# Side-chain replacements in a minibinder against HisH

## The starting design

The starting design is a helical minibinder of 92 residues that rests its second and third helices against HisH, a subunit of imidazole glycerol phosphate synthase from Thermotoga maritima.

Target sequence: MRIGIISVGPGNIMNLYRGVKRASENFEDVSIELVESPRNDLYDLLFIPGVGHFGEGMRRLRENDLIDFVRKHVEDERYVVGVCLGMQLLFEESEEAPGVKGLSLIEGNVVKLRSRRLPHMGWNEVIFKDTFPNGYYYFVHTYRAVCEEEHVLGTTEYDGEIFPSAVRKGRILGFQFHPEKSSKIGRKLLEKVIECSLSRR

Starting binder sequence: MTREEKIEEARRRMRAAIEEYRRVLDEVADGDDEEAEDAEEEARIRLERRLVPRLWDLVFEILDEYEEEEREAVFAELQGALREAIEAVEDR

The predicted pose of the binder on its target:
């Protein structure tokens, strides 16, 4: 099993790399690579991490020829997982960067949270619709996804606003929180993601 | 007090609250077994969920002392200070 972690995005990507590596310890024959440019072969599981500005995230993917590489993973029915900024990049556009097109892998857009207490920072509850573990995960973000109910995998409430903190469309997953900073429950979630990508058959 | 002095006071109050949080957390972390680690983690999450709203209350308390024209700039500085304070808690 080959896991790729796109490493060109803004923010410190190494936290996710270490989190995925730790979550993979109980699986055999797992390789994890940092991805700065397209490879000849596709990954079984491709992570799109990031912290920061939507426009900068898309610019870095474009400059390193990674937009089409990501789309090839979706076309070939591989698992693609967006984390924090990477989840937001899965959508069509964001209020944070007017005029910038996202990856457009999931129908929807990204809007600012309504709270005055921004960014949303700290531990908050995620309630999943699936077998992913419910509990408290670590958040740090100012914008949130808007999408159709069919794509909502999990929800969180912040300051009276309920929003999708996890999304899914086929083998495309997105998590607004940082599983790599969410202690044991974050490790369990990453283990579940790895299990999903293996049980394709 | 000047704007700069009020921002620096806010940073000091945030650090004082963080030091209190760390002291309480240290008193909970007594063992090395798995059950003790789970209890410490739950306590840390619970304490942080109480700490962060208090830091936001402080931000808005200070912000209310400024005229509307200044509030955007002051708020941005207080947000920065708050983010730094929370990141220090997570980094230990």
């Amino acid at each position: 099993m080959r896991i790729g972690i796109i490493s060109v995005g803004p923010g410190n990507i190494m936290n996710l790399y270490r989190g995925v590596k730790r979550a993979s310890e109980n699986f055999e024959d797992v390789s994890i690579e940092l991805v700065e440019s397209p490879r000849n072969d596709l990954y079984d599981l491709l992570f799109i991490p990031g912290v920061g500005h939507f426009g900068e995230g898309m610019r870095r993917l474009r400059e390193n020829d990674l937009i089409d590489f990501v789309r090839k993973h979706v076309e070939d029915e591989r698992y693609v997982v967006g984390v924090c900024l990477g989840m937001q990049l899965l959508f069509e556009e964001s209020e944070e960067a007017p005029g910038v097109k996202g990856l457009s892998l999931i129908e929807g857009n990204v809007v600012k949270l309504r709270s005055r207490r921004l960014p949303h920072m700290g531990w908050n509850e995620v309630i999943f619709k699936d077998t992913f573990p419910n509990g408290y995960y670590y958040f740090v973000h100012t914008y949130r996804a808007v999408c159709e109910e069919e794509h909502v995998l999990g929800t969180t409430e912040y300051d009276g606003e309920i929003f999708p903190s996890a999304v899914r469309k086929g083998r495309i997953l997105g998590f607004q929180f940082h599983p790599e900073k969410s202690s044991k429950i974050g490790r369990k979630l990453l283990e579940k993601v790895i299990e999903c990508s293996l049980s394709r058959r | 007090m000047t704007r700069e002095e009020k921002i620096e006071e806010a940073r000091r109050r945030m650090r004082a609250a963080i030091e209190e949080y760390r002291r309480v957390l240290d008193e909970v972390a007594d063992g090395d077994d798995e059950e003790a680690e789970d209890a410490e983690e739950e306590a840390r999450i619970r304490l942080e969920r109480r700490l962060v709203p208090r830091l936001w209350d402080l931000v808005f308390e200070i912000l209310d002392e400024y005229e509307e024209e200044e509030r955007e700039a002051v708020f941005a500085e207080l947000q920065g200070a708050l983010r730094e304070a929370i990141e220090a808690v997570e980094d230990r």

All structures here are computed, and the effects on binding are estimates that no experiment has tested.

Binder helix 2 spans the site. At one end, its D38 forms a salt bridge with target K184, and its E41 and R44 hydrogen-bond to target S183. In the middle, its I45, E48 and R49 cover the aromatic patch formed by target W123 and Y136. Farther along, its P53, W56, D57 and F60 meet the target loop at R116, R117 and L118.

From binder helix 3, Q79 hydrogen-bonds to the backbone of target L118, while L82, R83 and I86 gather around target M121. Binder E90 lies against target Y138.

Each variant is compared with the parent sequence, meaning the best design up to that point.

## Q79A

Replacing binder Q79 with alanine gives a far poorer predicted binder. Alanine cannot supply the side-chain hydrogen bond that glutamine makes to the backbone of target L118, and the variant has no reliable modeled placement on the target. That bond may help to position helix 3. The parent sequence is kept.

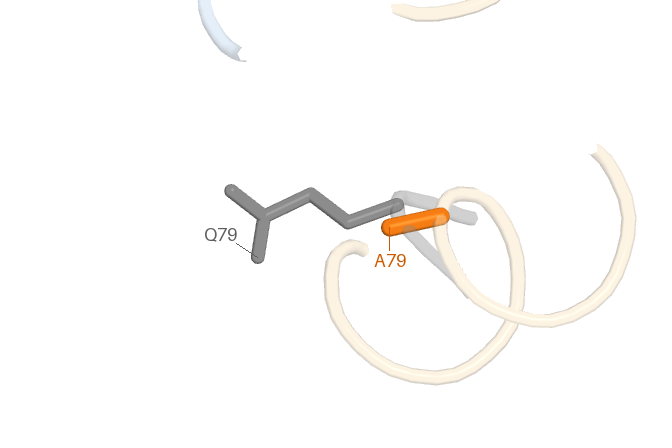
Q79A, with the old binder laid onto the new pose, the old side chain gray and the new one orange; target residues, blue in close-ups, are too distant to be drawn here. In every panel, a dashed line is a polar contact in that particular model; a bond that most other predictions lack is treated as absent in the text.

## K6L and G80R

Together, K6L and G80R leave predicted binding about the same. Neither binder position, in helices 1 and 3 respectively, touches the target consistently before or after replacement, which may explain the tolerance despite some shifts in contacts elsewhere. Neither replacement is carried forward.

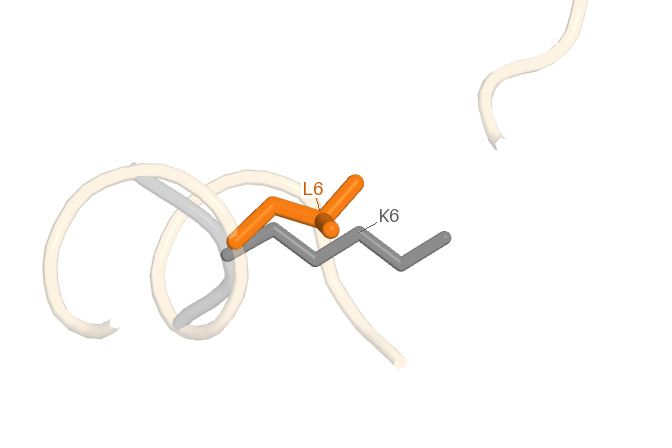
K6L, with no target residue near enough to be drawn.

## F60L and V89R

The predicted effect of F60L with V89R is slightly positive. On binder helix 2, the phenylalanine lies against target R116, whereas the leucine touches both R116 and R117. Binder D64 also gains a salt bridge with target R116, although binder R44 loses its hydrogen bond to target S183. Position 89, on binder helix 3, has no persistent target contact with either side chain.

The small gain cannot be assigned to one replacement. Both enter the parent sequence.

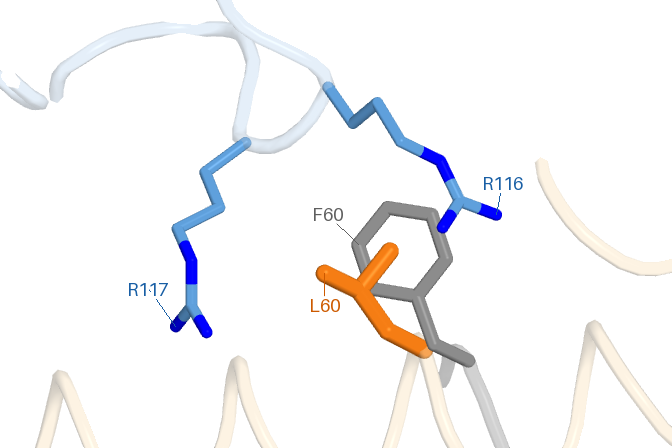
F60L beside target R116 and R117.

## E72Q and Q79A

The variant carrying E72Q and Q79A is a far poorer predicted binder. Position 72 on binder helix 3 makes no lasting contact in either form. Binder A79 only grazes target M121, giving up the glutamine's hydrogen bond to target L118 and its packing against P119. Binder P53 and D57 also lose their polar links to target R117.

Since Q79A alone was also very unfavorable, it is the likelier cause, perhaps by loosening the hold on this whole loop. The parent sequence stays as it is.

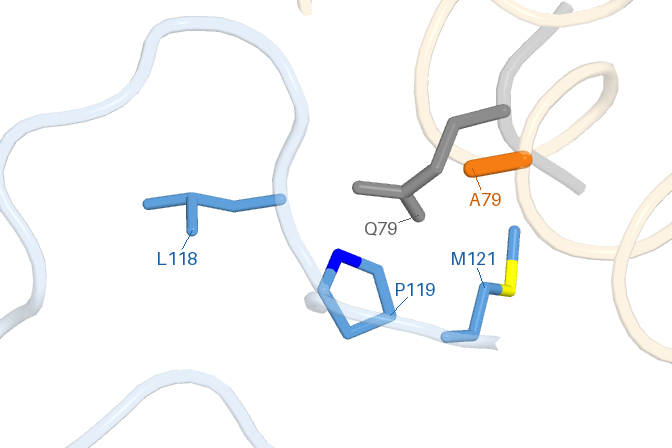
Q79A with target L118, P119 and M121.

## R49T and P53D

Combining R49T and P53D on binder helix 2 has an essentially neutral predicted effect. The arginine lies across target W123 and Y136 and hydrogen-bonds to Y136, while the short threonine scarcely reaches either ring. The hydrogen bond from binder position 53 to target R117 survives, plausibly because it uses the binder's backbone.

Elsewhere, binder E48 loses its hydrogen bond to target W123, and binder E41 gains a salt bridge with target K184. Gains and losses may cancel, and the pair is not adopted.

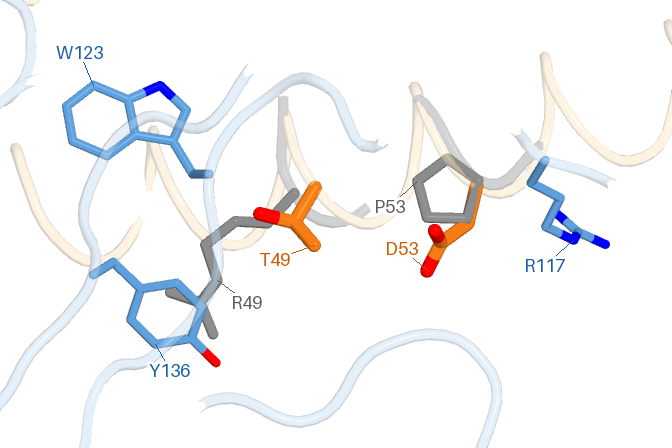
R49T and P53D with target R117, W123 and Y136.

## L60F

Restoring phenylalanine with L60F makes little difference to predicted binding. Both side chains rest against target R116 and R117, although the salt bridge from binder D64 to target R116 disappears. Either hydrophobic residue seems adequate, so the earlier slight gain cannot safely be credited to leucine. The parent sequence keeps L60.

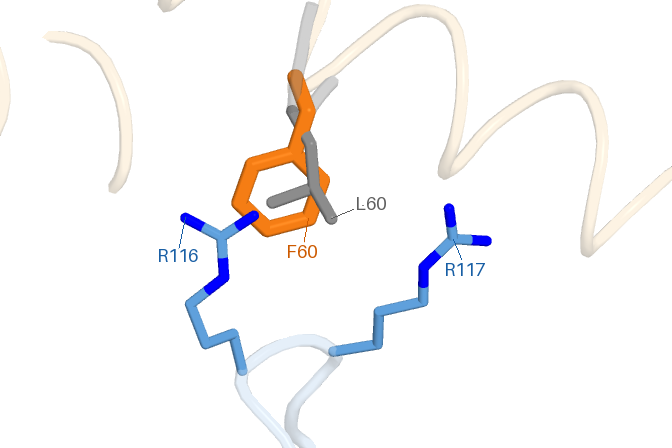
L60F next to target R116 and R117.

## L60D

L60D has a strongly negative predicted effect. In place of the leucine's packing, the aspartate forms salt bridges with target R116 and R117. Meanwhile, binder P53 loses its backbone hydrogen bond to target R117, and binder D64 its salt bridge with target R116.

Arginine offers a hydrocarbon stem as well as a charge. A reasonable inference is that covering these stems is worth more here than pairing charges, which must shed water to meet. Leucine remains in the parent sequence.

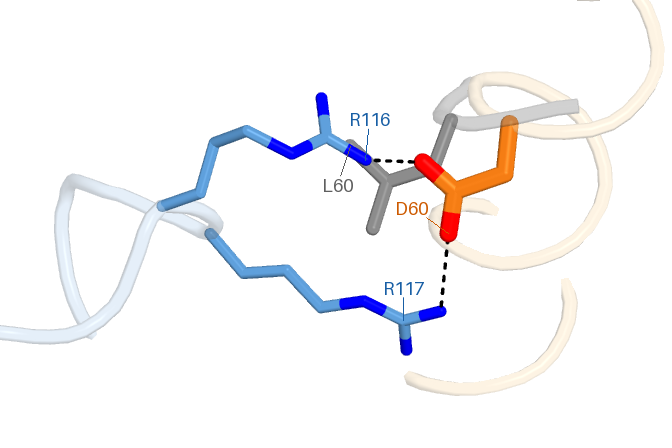
L60D alongside target R116 and R117.

## R49V

R49V produces a better predicted binder. Valine preserves the packing of this helix 2 position against target W123 and Y136, while the arginine's hydrogen bond to Y136 is lost.

No new contact accounts for the gain. Possibly a compact, nonpolar side chain covers the rings at less cost than a flexible, charged one. Threonine is similar in size but polar, and brought no gain when paired with P53D. V49 joins the parent sequence.

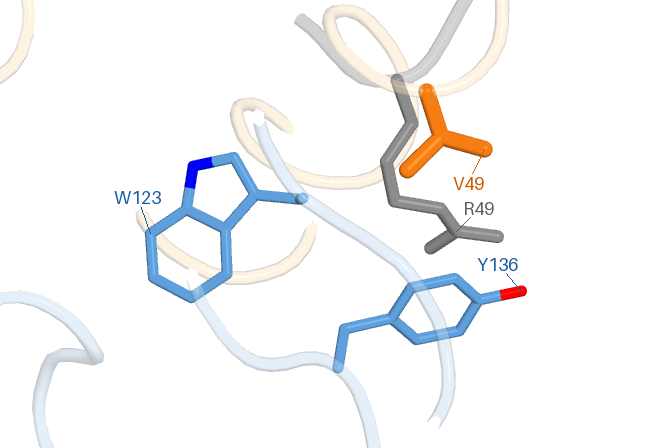
R49V against target W123 and Y136.

## D64S

With D64S, predicted binding is practically unchanged. The aspartate on binder helix 2 forms a salt bridge with target R116, whereas serine makes no consistent contact. The bridge appears to contribute little, as its loss in the L60F variant also suggests. The parent sequence retains D64.

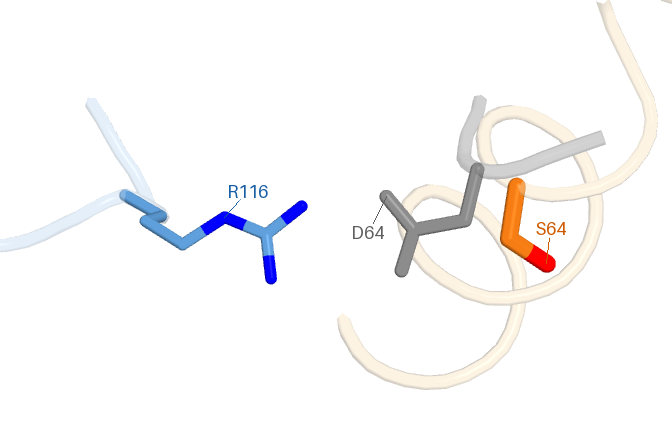
D64S near target R116.

## R22E and V49R

The predicted effect of R22E with V49R is strongly negative. In the parent sequence, R22 on helix 1 has no regular target contact, and V49 covers target W123 and Y136. The variant cannot be placed on the target with confidence, so its contacts are unknown.

V49R undoes the previous gain, but the earlier parent sequence had a defined interface with R49 and differs from this variant only at position 22. R22E therefore probably contributes, for reasons the contacts do not reveal. Both replacements are discarded.

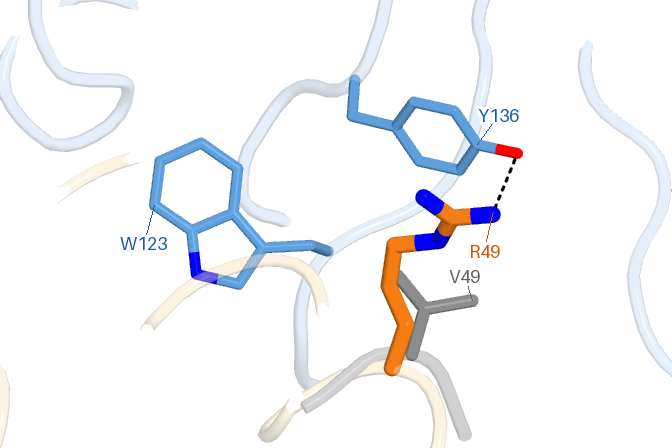
V49R with target W123 and Y136.

## I45L

The I45L variant is a poorer predicted binder. Leucine at this helix 2 position still touches target W123 and Y136, but the neighboring binder residues E48 and V49 no longer pack against W123. Binder L60 also loses target R117, while binder R89 gains contacts with target Y138 and K181.

Isoleucine and leucine differ only in where they branch, which suggests that shape matters at the aromatic patch as well as hydrophobicity. I45 is kept.

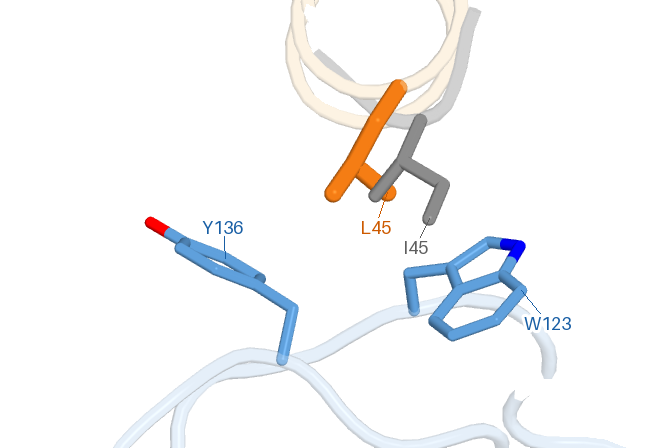
I45L facing target W123 and Y136.

## I45M and W56F

Making I45M and W56F together on helix 2 yields a far poorer predicted binder. In the parent sequence, I45 lies on target W123 and Y136, and W56 spans target R117, L118 and M121. No dependable bound arrangement emerges for the variant.

Methionine is more flexible than isoleucine, and phenylalanine offers less surface than tryptophan. Either change or both could be responsible, and neither is carried forward.

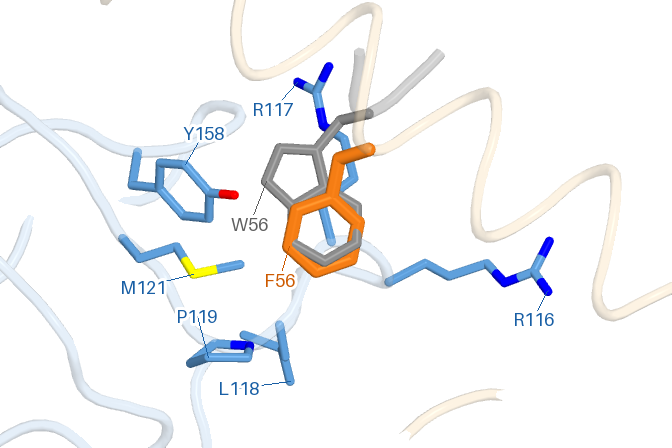
W56F among target R116, R117, L118, P119, M121 and Y158.

## D57W

For D57W, the predicted effect is large and negative. The aspartate on binder helix 2 pairs with target R117, and with tryptophan in its place the binder's position becomes uncertain. Lost charge, added bulk or both may be the cause. The parent sequence keeps D57.

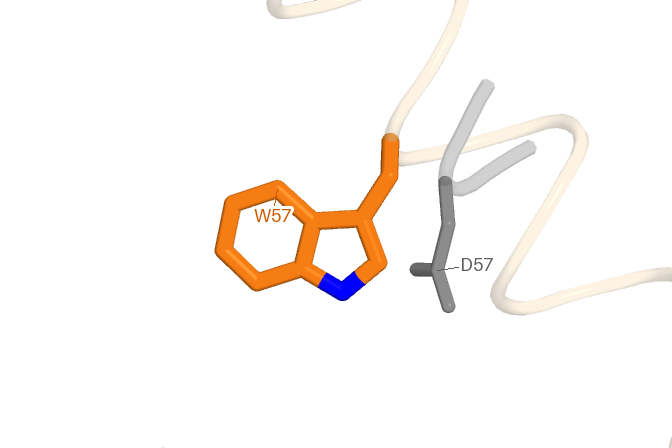
D57W, with the old binder laid onto the new pose and no target residue close enough to be drawn.

## V52Y

V52Y makes the design a far poorer predicted binder. The valine on binder helix 2 only brushes target M121, whereas tyrosine packs against it and hydrogen-bonds to its backbone. However, binder W56 and I86 both lose contact with that methionine, and binder P53 loses its hydrogen bond to target R117.

The large ring seems to gain its contacts by displacing more useful ones. V52 stays in the parent sequence.

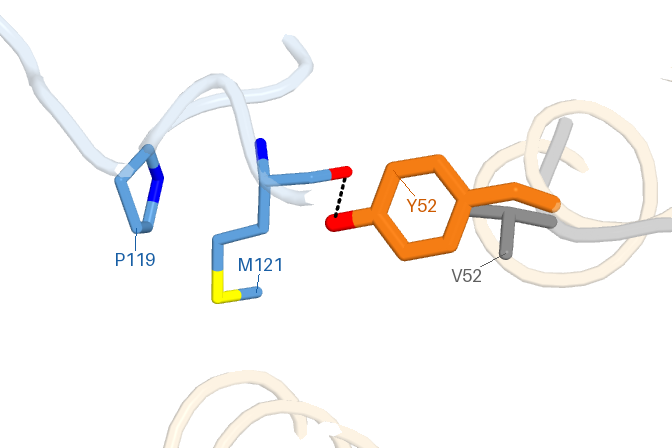
V52Y beside target P119 and M121.

## L60F in the presence of V49

L60F, now in a parent sequence containing V49, is again about neutral for predicted binding. As before, packing against target R116 and R117 persists while binder D64 loses its salt bridge. The repeat supports the view that either hydrophobic side chain serves here, and L60 is retained.

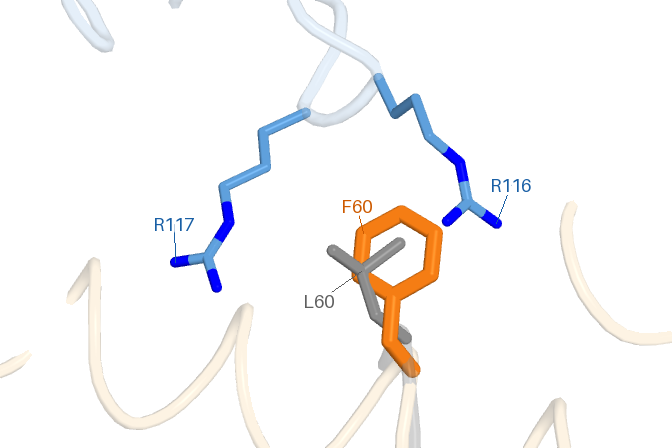
L60F with target R116 and R117.

## E90F

The predicted effect of E90F is positive. In the parent sequence, this glutamate on helix 3 hydrogen-bonds to target W123 and lies against Y138. Phenylalanine gives up the hydrogen bond, keeps the contact with target Y138 and adds one with K181.

An aromatic ring can pack against both a tyrosine and the hydrocarbon portion of a lysine, which probably suits this surface better than a carboxylate does. F90 enters the parent sequence.

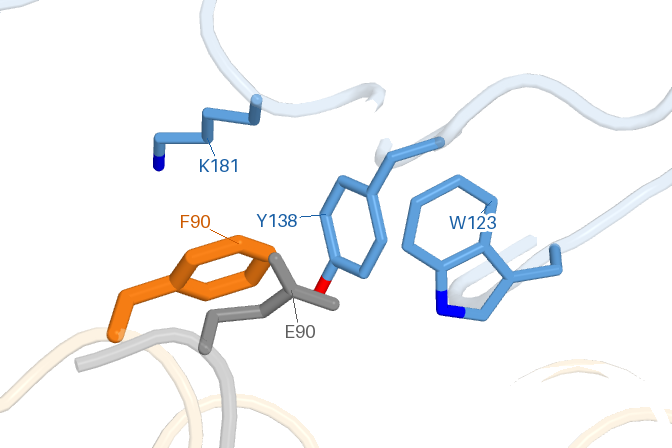
E90F with target W123, Y138 and K181.

## The final design: R49V, F60L, V89R and E90F

The best design overall carries R49V, F60L, V89R and E90F. It is a far better predicted binder than the starting design, and its interface is modeled with confidence. Binder R89, without a steady contact when introduced, now rests against target W123.

Final binder sequence: MTREEKIEEARRRMRAAIEEYRRVLDEVADGDDEEAEDAEEEARIRLEVRLVPRLWDLVLEILDEYEEEEREAVFAELQGALREAIEARFDR

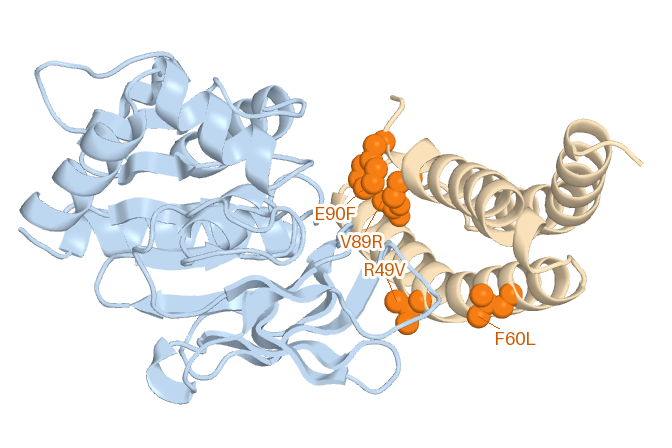
The whole final complex, with the target pale blue, the binder pale orange and the side chains changed by R49V, F60L, V89R and E90F as orange spheres.

## What HisH asks of a binder

Along the target loop from R116 to M121, the predictions favor specific polar contacts surrounded by packing. Binder Q79 bonds to the backbone of target L118, and binder D57 pairs with target R117. Binder W56, L82, R83 and I86 enclose target M121, although none of these was replaced alone. Binder position 60 accepts leucine or phenylalanine, and the salt bridge from binder D64 appears optional.

Over the target's W123, Y136 and Y138, the predictions favor nonpolar side chains of suitable shape: isoleucine at binder position 45, valine at 49 and phenylalanine at 90. The clearest predicted gains each exchange a charged residue for a hydrophobic one on this surface, even at the cost of a hydrogen bond.

The predictions disfavor shortening binder Q79 to alanine, placing a bulky aromatic residue at binder position 52 or 57, and changing the branching at 45. They also disfavor aspartate at binder position 60, despite the nearby target arginines. A new salt bridge or hydrogen bond has to be weighed against the contacts it displaces.